Designing a minibinder for a Sphingobium DUF1330 protein

The target is a DUF1330 domain-containing protein from Sphingobium.

Target sequence: MNGYLLFIFHEILDRDALVQYWLGLDAAIEGHAEEVISYGAIDRLEGTGDVEAVHLLRFPSFDAAKAWYQSDAYQALRPLVQKGARYFSAVLDGGRWTDAKDRMPHTIGRTRKAA

Starting binder: SLERKLRRVPRADLRPLTPEQERLIEVIVRFAYENPDFRPAMPKRAKQILNMYGFSDREAERIVAILNS

Predicted starting complex, target first:
């Protein structure tokens, strides 16, 4: 199962810092992840909250995504993105709830208490 | 030098740029100058950022060429 690292950028706070983050990011990604979405156009449909940009990275596994986030290479850039934007980030499992119940909350999928 | 690299950007051959676009060029060129280890990987990302801020592919390619020279 692939893992993913999702960034949702809500607001640009310091454009120069964010640009520096992006310029350094390719070296941190190379050999570790594939960019699935790299700041492409957004046509907002429904919901609340602003979305300025989305960055979605794919890794060989959920654990690989978590390890990359904690890597020295990414952590060196993290101050730049924190200064540059208000954003949400998360590591996501690429599995479906019907395929891998052990990675889902017990209240979702096929996990039930025996009667 | 950084000043020499900044002067090599072909601003005179580009359409009038906004202050934001001028600042972006300075940030990109400065970052590349100050971080030579990133230079081999940067041209693709730099072009993407320039396109995002309104530069055409041709304009972005001209600017990125300075990073490699």
């Amino acid at each position: 199962m692939n893992g993913y690292l999702l960034f949702i950028f809500h607001e640009i706070l310091d454009r120069d810092a964010l640009v520096q983050y992006w310029l350094g990011l390719d070296a941190a990604i190379e050999g570790h992840a594939e960019e699935v979405i790299s700041y492409g156009a957004i046509d907002r449909l429904e919901g609340t909250g602003d979305v300025e940009a989305v960055h979605l990275l794919r890794f060989p596994s959920f654990d690989a995504a978590k390890a990359w986030y904690q890597s020295d290479a990414y952590q060196a850039l993290r101050p730049l993105v924190q200064k540059g934007a208000r954003y949400f980030s998360a590591v996501l499992d690429g599995g479906r709830w019907t395929d891998a119940k052990d990675r889902m909350p017990h209240t979702i999928g096929r996990t039930r208490k025996a009667a | 030098s950084l000043e020499r690299k900044l002067r090599r950007v072909p601003r005179a051959d580009l359409r009038p740029l906004t202050p934001e676009q001028e600042r972006l060029i300075e940030v990109i060129v400065r970052f590349a100058y100050e971080n030579p280890d990133f230079r081999p990987a940067m041209p693709k990302r730099a072009k993407q950022i320039l396109n995002m801020y309104g530069f055409s592919d041709r304009e972005a390619e001209r600017i990125v060429a300075i990073l490699n020279s």

Both the complexes and the binding outcomes drawn from them are computed, not measured.

Is the binder's L24F variant a stronger binder than the starting design?

Prediction: No, it is far weaker. L24, in the binder's second helix, packs against target V19. With phenylalanine there, no reliable complex emerges, suggesting that the ring fits this spot poorly.

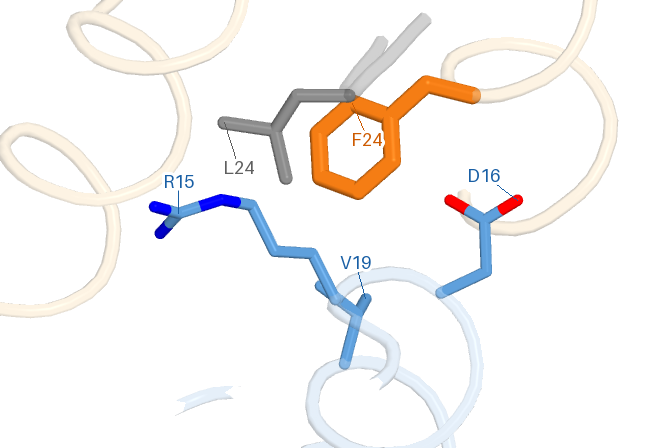
L24F near target R15, D16 and V19, with the old side chain gray, the new one orange and target residues blue. The close-ups each come from a single predicted structure, whose polar contacts are dashed; some don't hold up in repeat predictions, and the text doesn't count them.

Does I28D impair binding to the target?

Prediction: Yes, severely. I28, a turn further along that helix, rests on target L23, and the aspartate variant finds no dependable binding position. A charge is probably costly against this greasy side chain.

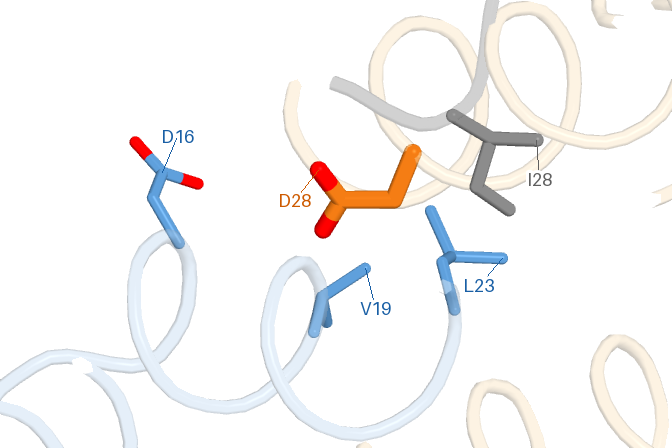
I28D with target D16, V19 and L23.

Are V29F and A41H together harmful or helpful?

Prediction: Helpful, apparently. Binder position 29 makes no lasting target contact before or after. In the third helix, A41 only grazes target D26 and E30, whereas histidine packs against target A27 and hydrogen-bonds to E30. That makes A41H the likelier contributor, though neither swap is tried alone. This candidate becomes the current lead.

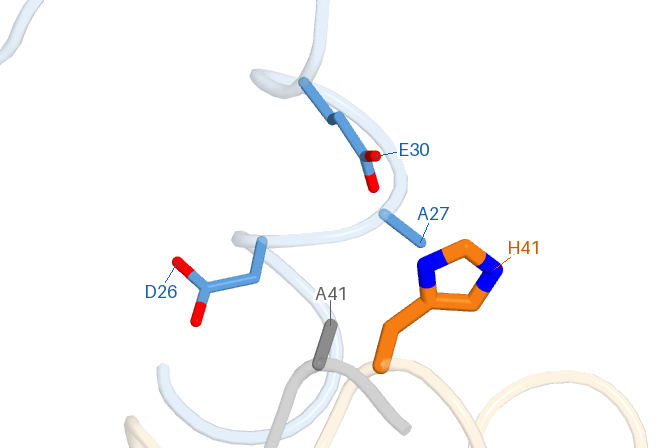
A41H with target D26, A27 and E30.

What verdict would you give Y53D for binding the target?

Prediction: Neutral; binding is about flat. Y53, in the binder's third helix, lies against target R15, and aspartate forms a salt bridge with that arginine instead. One interaction seems to compensate for the other. The lead keeps tyrosine.

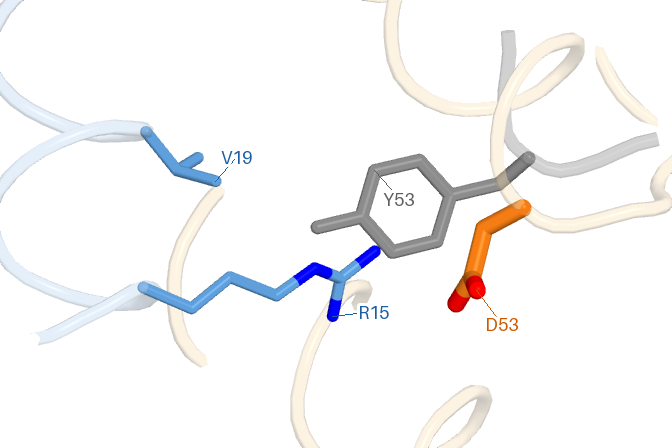
Y53D with target R15 and V19.

Is the I28T variant a stronger binder?

Prediction: No, it is much weaker. Isoleucine's contact with target L23 gives way to a complex too uncertain to interpret. Threonine is branched and uncharged, so the trouble at binder position 28 seems to go beyond charge: both replacements are smaller and more polar.

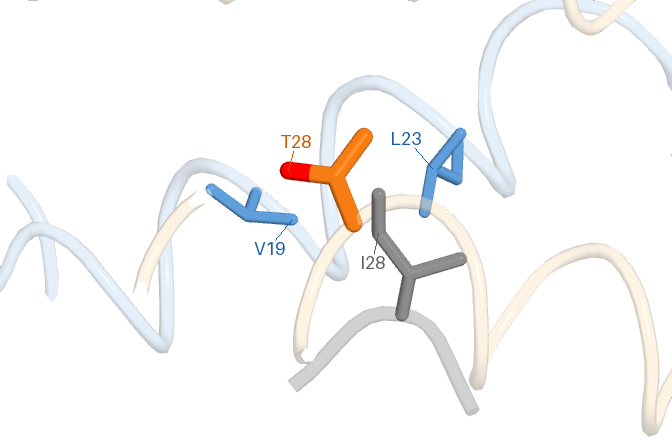
I28T with target V19 and L23.

Does L24I impair binding?

Prediction: No; binding is left essentially intact. Isoleucine meets target V19 as leucine does, although binder R23 stops packing against target D16. A hydrocarbon side chain of the same size appears to serve equally well. The lead is unchanged.

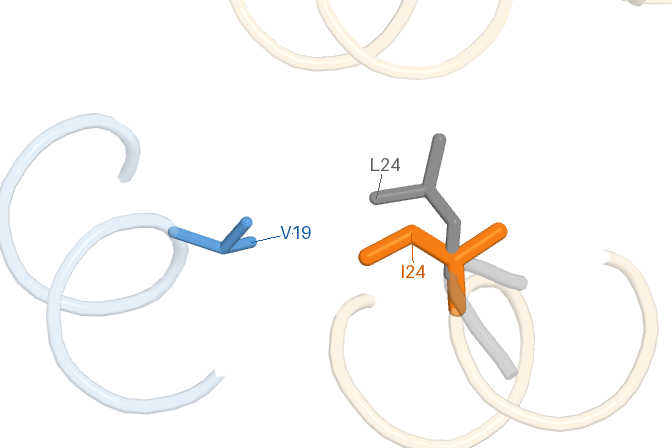
L24I with target V19.

Is F38I harmful or helpful?

Prediction: Helpful, apparently. From a binder loop, F38 contacts target G24 and L77. Isoleucine keeps G24 and trades L77 for A27, while binder R23 loses its packing against target D16. A compact side chain may sit better on the small glycine and alanine of this target helix. F38I joins the lead.

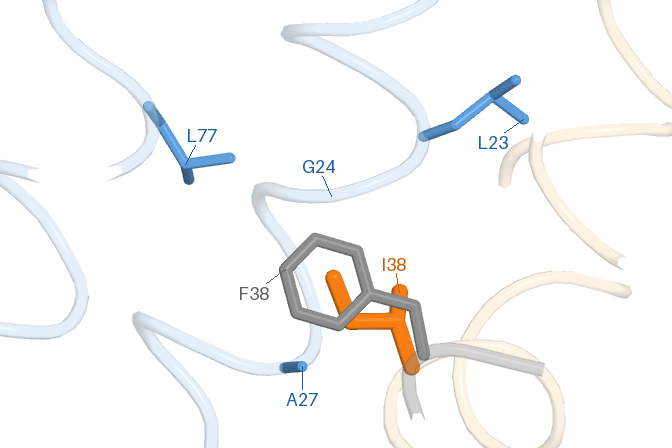
F38I with target L23, G24, A27 and L77.

What verdict would you give R45M?

Prediction: Unfavourable; binding goes down. R45, in the binder's third helix, lies along target W22 and D26, forms salt bridges with D26 and E35, and hydrogen-bonds to target S38. Methionine retains only the W22 contact. Binder H41 gains packing against target D26 and E30, and binder I38 loses target G24. The missing charged tip probably explains the drop, and arginine stays.

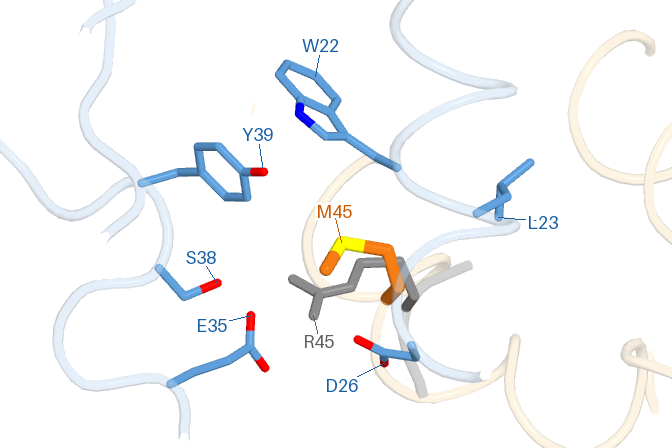
R45M with target W22, L23, D26, E35, S38 and Y39.

Is the A46S variant a stronger binder?

Prediction: No, it binds about as well. Either residue at this third-helix position merely brushes target L23, so the added hydroxyl probably has little to affect. Binder R23 regains its packing against target D16, to no evident benefit. The swap is not kept.

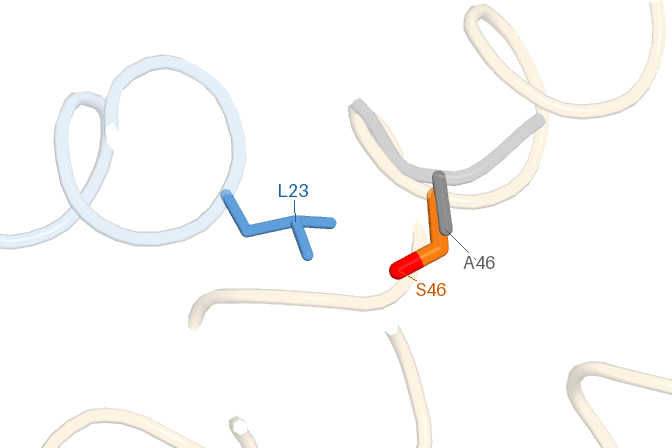
A46S with target L23.

Do E22Q and Y33H together impair binding?

Prediction: No; binding is much the same. Both positions are in the binder's second helix, and neither engages the target steadily before or after, which fits the flat result. Neither swap is carried forward.

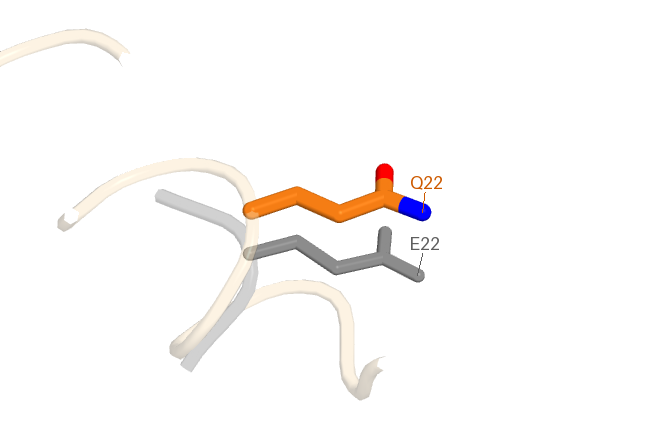
E22Q, with no target residue close enough to draw.

Is L24F harmful or helpful in the current lead, which carries V29F, F38I and A41H?

Prediction: Very harmful, apparently. This time phenylalanine is modelled against target V19, just as leucine is, so the contacts alone do not explain the loss. Since isoleucine is tolerated, the ring's bulk or shape is a plausible cause. Leucine stays.

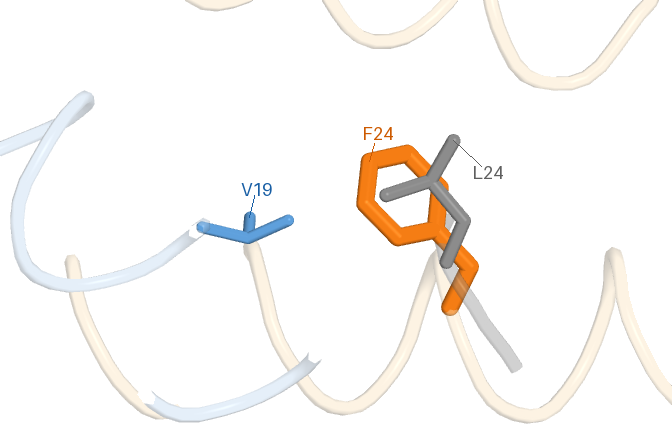
L24F with target V19.

What verdict would you give H41V?

Prediction: Unfavourable; binding falls sharply. Histidine's packing against target A27 and its hydrogen bond to target E30 disappear, and valine only skims target D26. Binder R23 packs against target D16 again, but that does not compensate. Histidine's reach and polar ring seem to matter, so the lead keeps it.

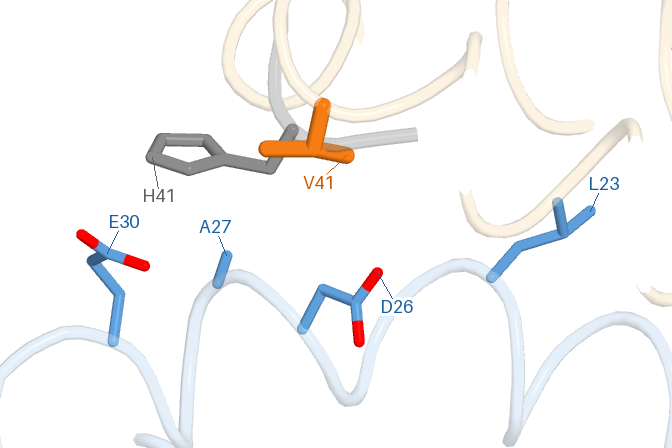
H41V with target L23, D26, A27 and E30.

Is the variant with L24S and M42I a stronger binder?

Prediction: No, it is far weaker. Serine loses leucine's hold on target V19, and in the third helix isoleucine barely reaches target L23, where methionine packs. Binder I38 also loses target G24 and binder R45 its hydrogen bond to target S38, though binder R23 gains packing against target D16. Both swaps thin the hydrophobic contact, so either could be responsible. Neither is kept.

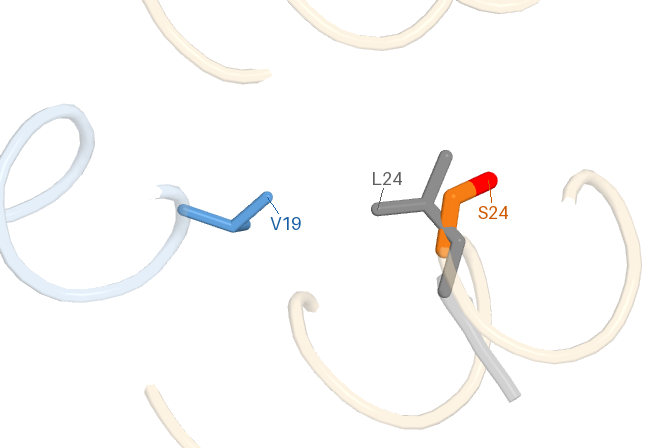
L24S with target V19.

Does R45L impair binding?

Prediction: Yes, badly. No convincing complex forms once leucine replaces the arginine that engages target W22, D26, E35 and S38. Like methionine, leucine cannot pair with the acids. Being shorter and branched, it may also imitate arginine's long stem less well.

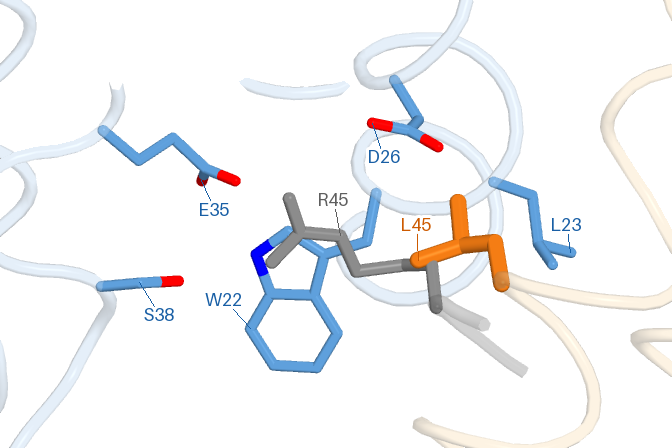
R45L with target W22, L23, D26, E35 and S38.

Are R45Y and I49L together harmful or helpful?

Prediction: Strongly harmful, apparently. In the lead, binder I49 sits a turn beyond R45, against target V19, W22 and L23. This candidate cannot be placed on the target with confidence. Losing arginine's salt bridges is a likely cause, but the pair does not separate the effects of the two swaps.

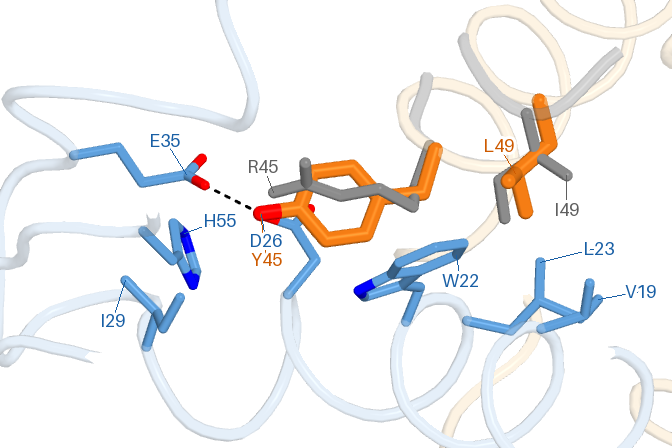
R45Y and I49L with target V19, W22, L23, D26, I29, E35 and H55.

What verdict would you give L24W with R45I?

Prediction: Unfavourable; binding drops steeply. Again there is no trustworthy complex. Tryptophan puts a large ring where leucine meets target V19, and isoleucine removes the charge that pairs with target D26 and E35. Earlier candidates suggest that either change could hurt. The lead stands.

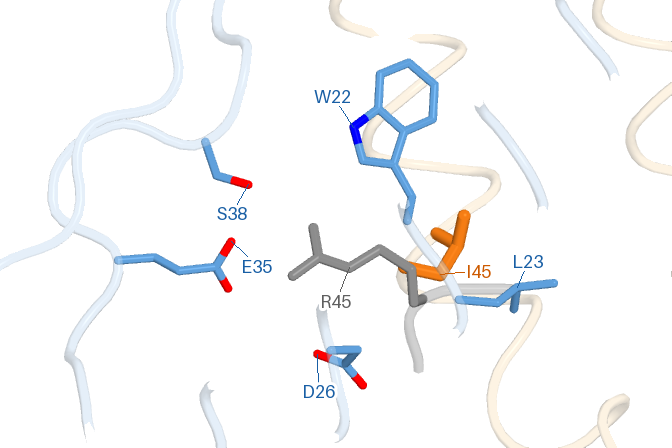
R45I with target W22, L23, D26, E35 and S38.

Is the variant with P40A and R62I a stronger binder?

Prediction: Yes, stronger. Neither position, in the binder's third and fourth helices respectively, has a steady target contact before or after. Elsewhere, binder F31 gains target L80 and binder H41 gains target D26, while binder I38 loses target G24. A subtle change in the binder's shape or seating is possible, but the contacts do not settle the cause or which swap matters. Both join the lead.

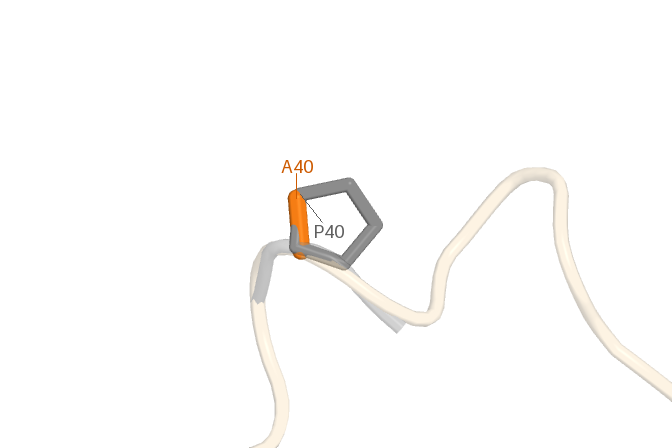
P40A, with no target residue close enough to draw.

Does I49W impair binding?

Prediction: Yes, greatly. Tryptophan keeps isoleucine's contacts with target V19 and W22 but loses target L23, which binder R45 now touches. The large ring probably fits this hydrophobic patch poorly, and the swap is dropped.

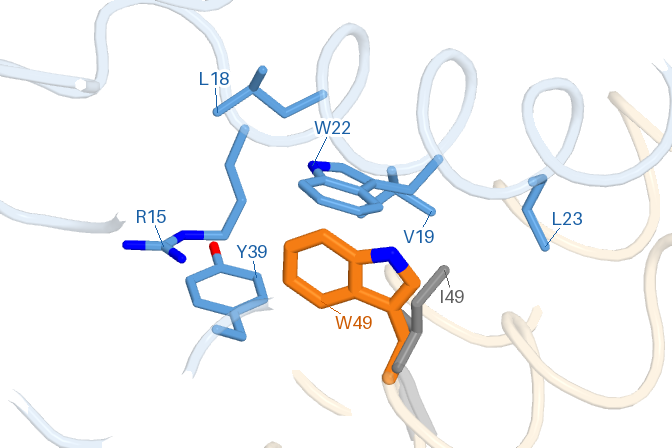
I49W with target R15, L18, V19, W22, L23 and Y39.

Is I49L by itself harmful or helpful?

Prediction: Harmful, apparently, though less so than tryptophan. Leucine still meets target V19, W22 and L23, but its surroundings shift. Binder M52 loses target W22, binder Y53 loses target R15, and binder R45 loses its hydrogen bond to target S38. New contacts, from binder R23, R45 and Q48 to target D16, L23 and W22 respectively, do not make up the difference. Isoleucine's particular branching may seat the helix better, and it stays.

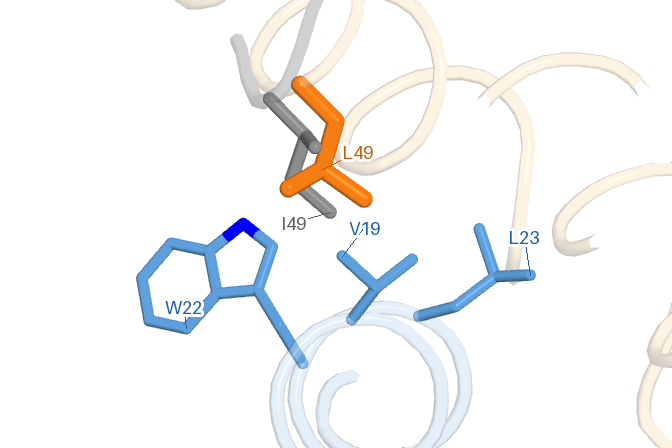
I49L with target V19, W22 and L23.

The best design overall carries V29F, F38I, P40A, A41H and R62I. It is predicted to bind far better than the starting design, with a confidently modelled interface.

Final binder: SLERKLRRVPRADLRPLTPEQERLIEVIFRFAYENPDIRAHMPKRAKQILNMYGFSDREAEIIVAILNS

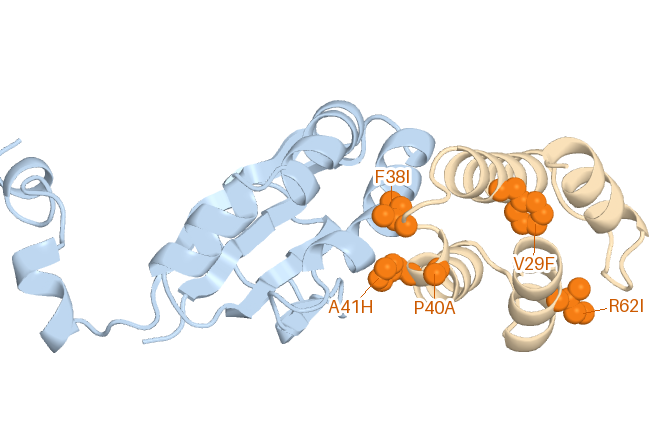
The final complex, with the target pale blue, the binder pale orange and the side chains that differ from the start shown as orange spheres.

The predictions favour well-fitted hydrophobic side chains over target V19, W22 and L23: leucine or isoleucine at binder position 24, and isoleucine at 28 and 49. Binder V27, F31, M42 and M52 complete this surface, though none is varied alone. In the binder's loop, isoleucine at 38, beside target A27, is preferred to phenylalanine.

The neighbouring acidic patch favours polar partners with reach: arginine at binder 45 for target D26, E35 and S38, and histidine at binder 41 for target E30. Binder position 53 is more forgiving, meeting target R15 with either tyrosine or aspartate.

The changes to avoid, by these predictions, are aromatic rings at binder 24 or 49, leucine at 49, small polar residues at 28, valine at 41, and any loss of the positive charge at 45.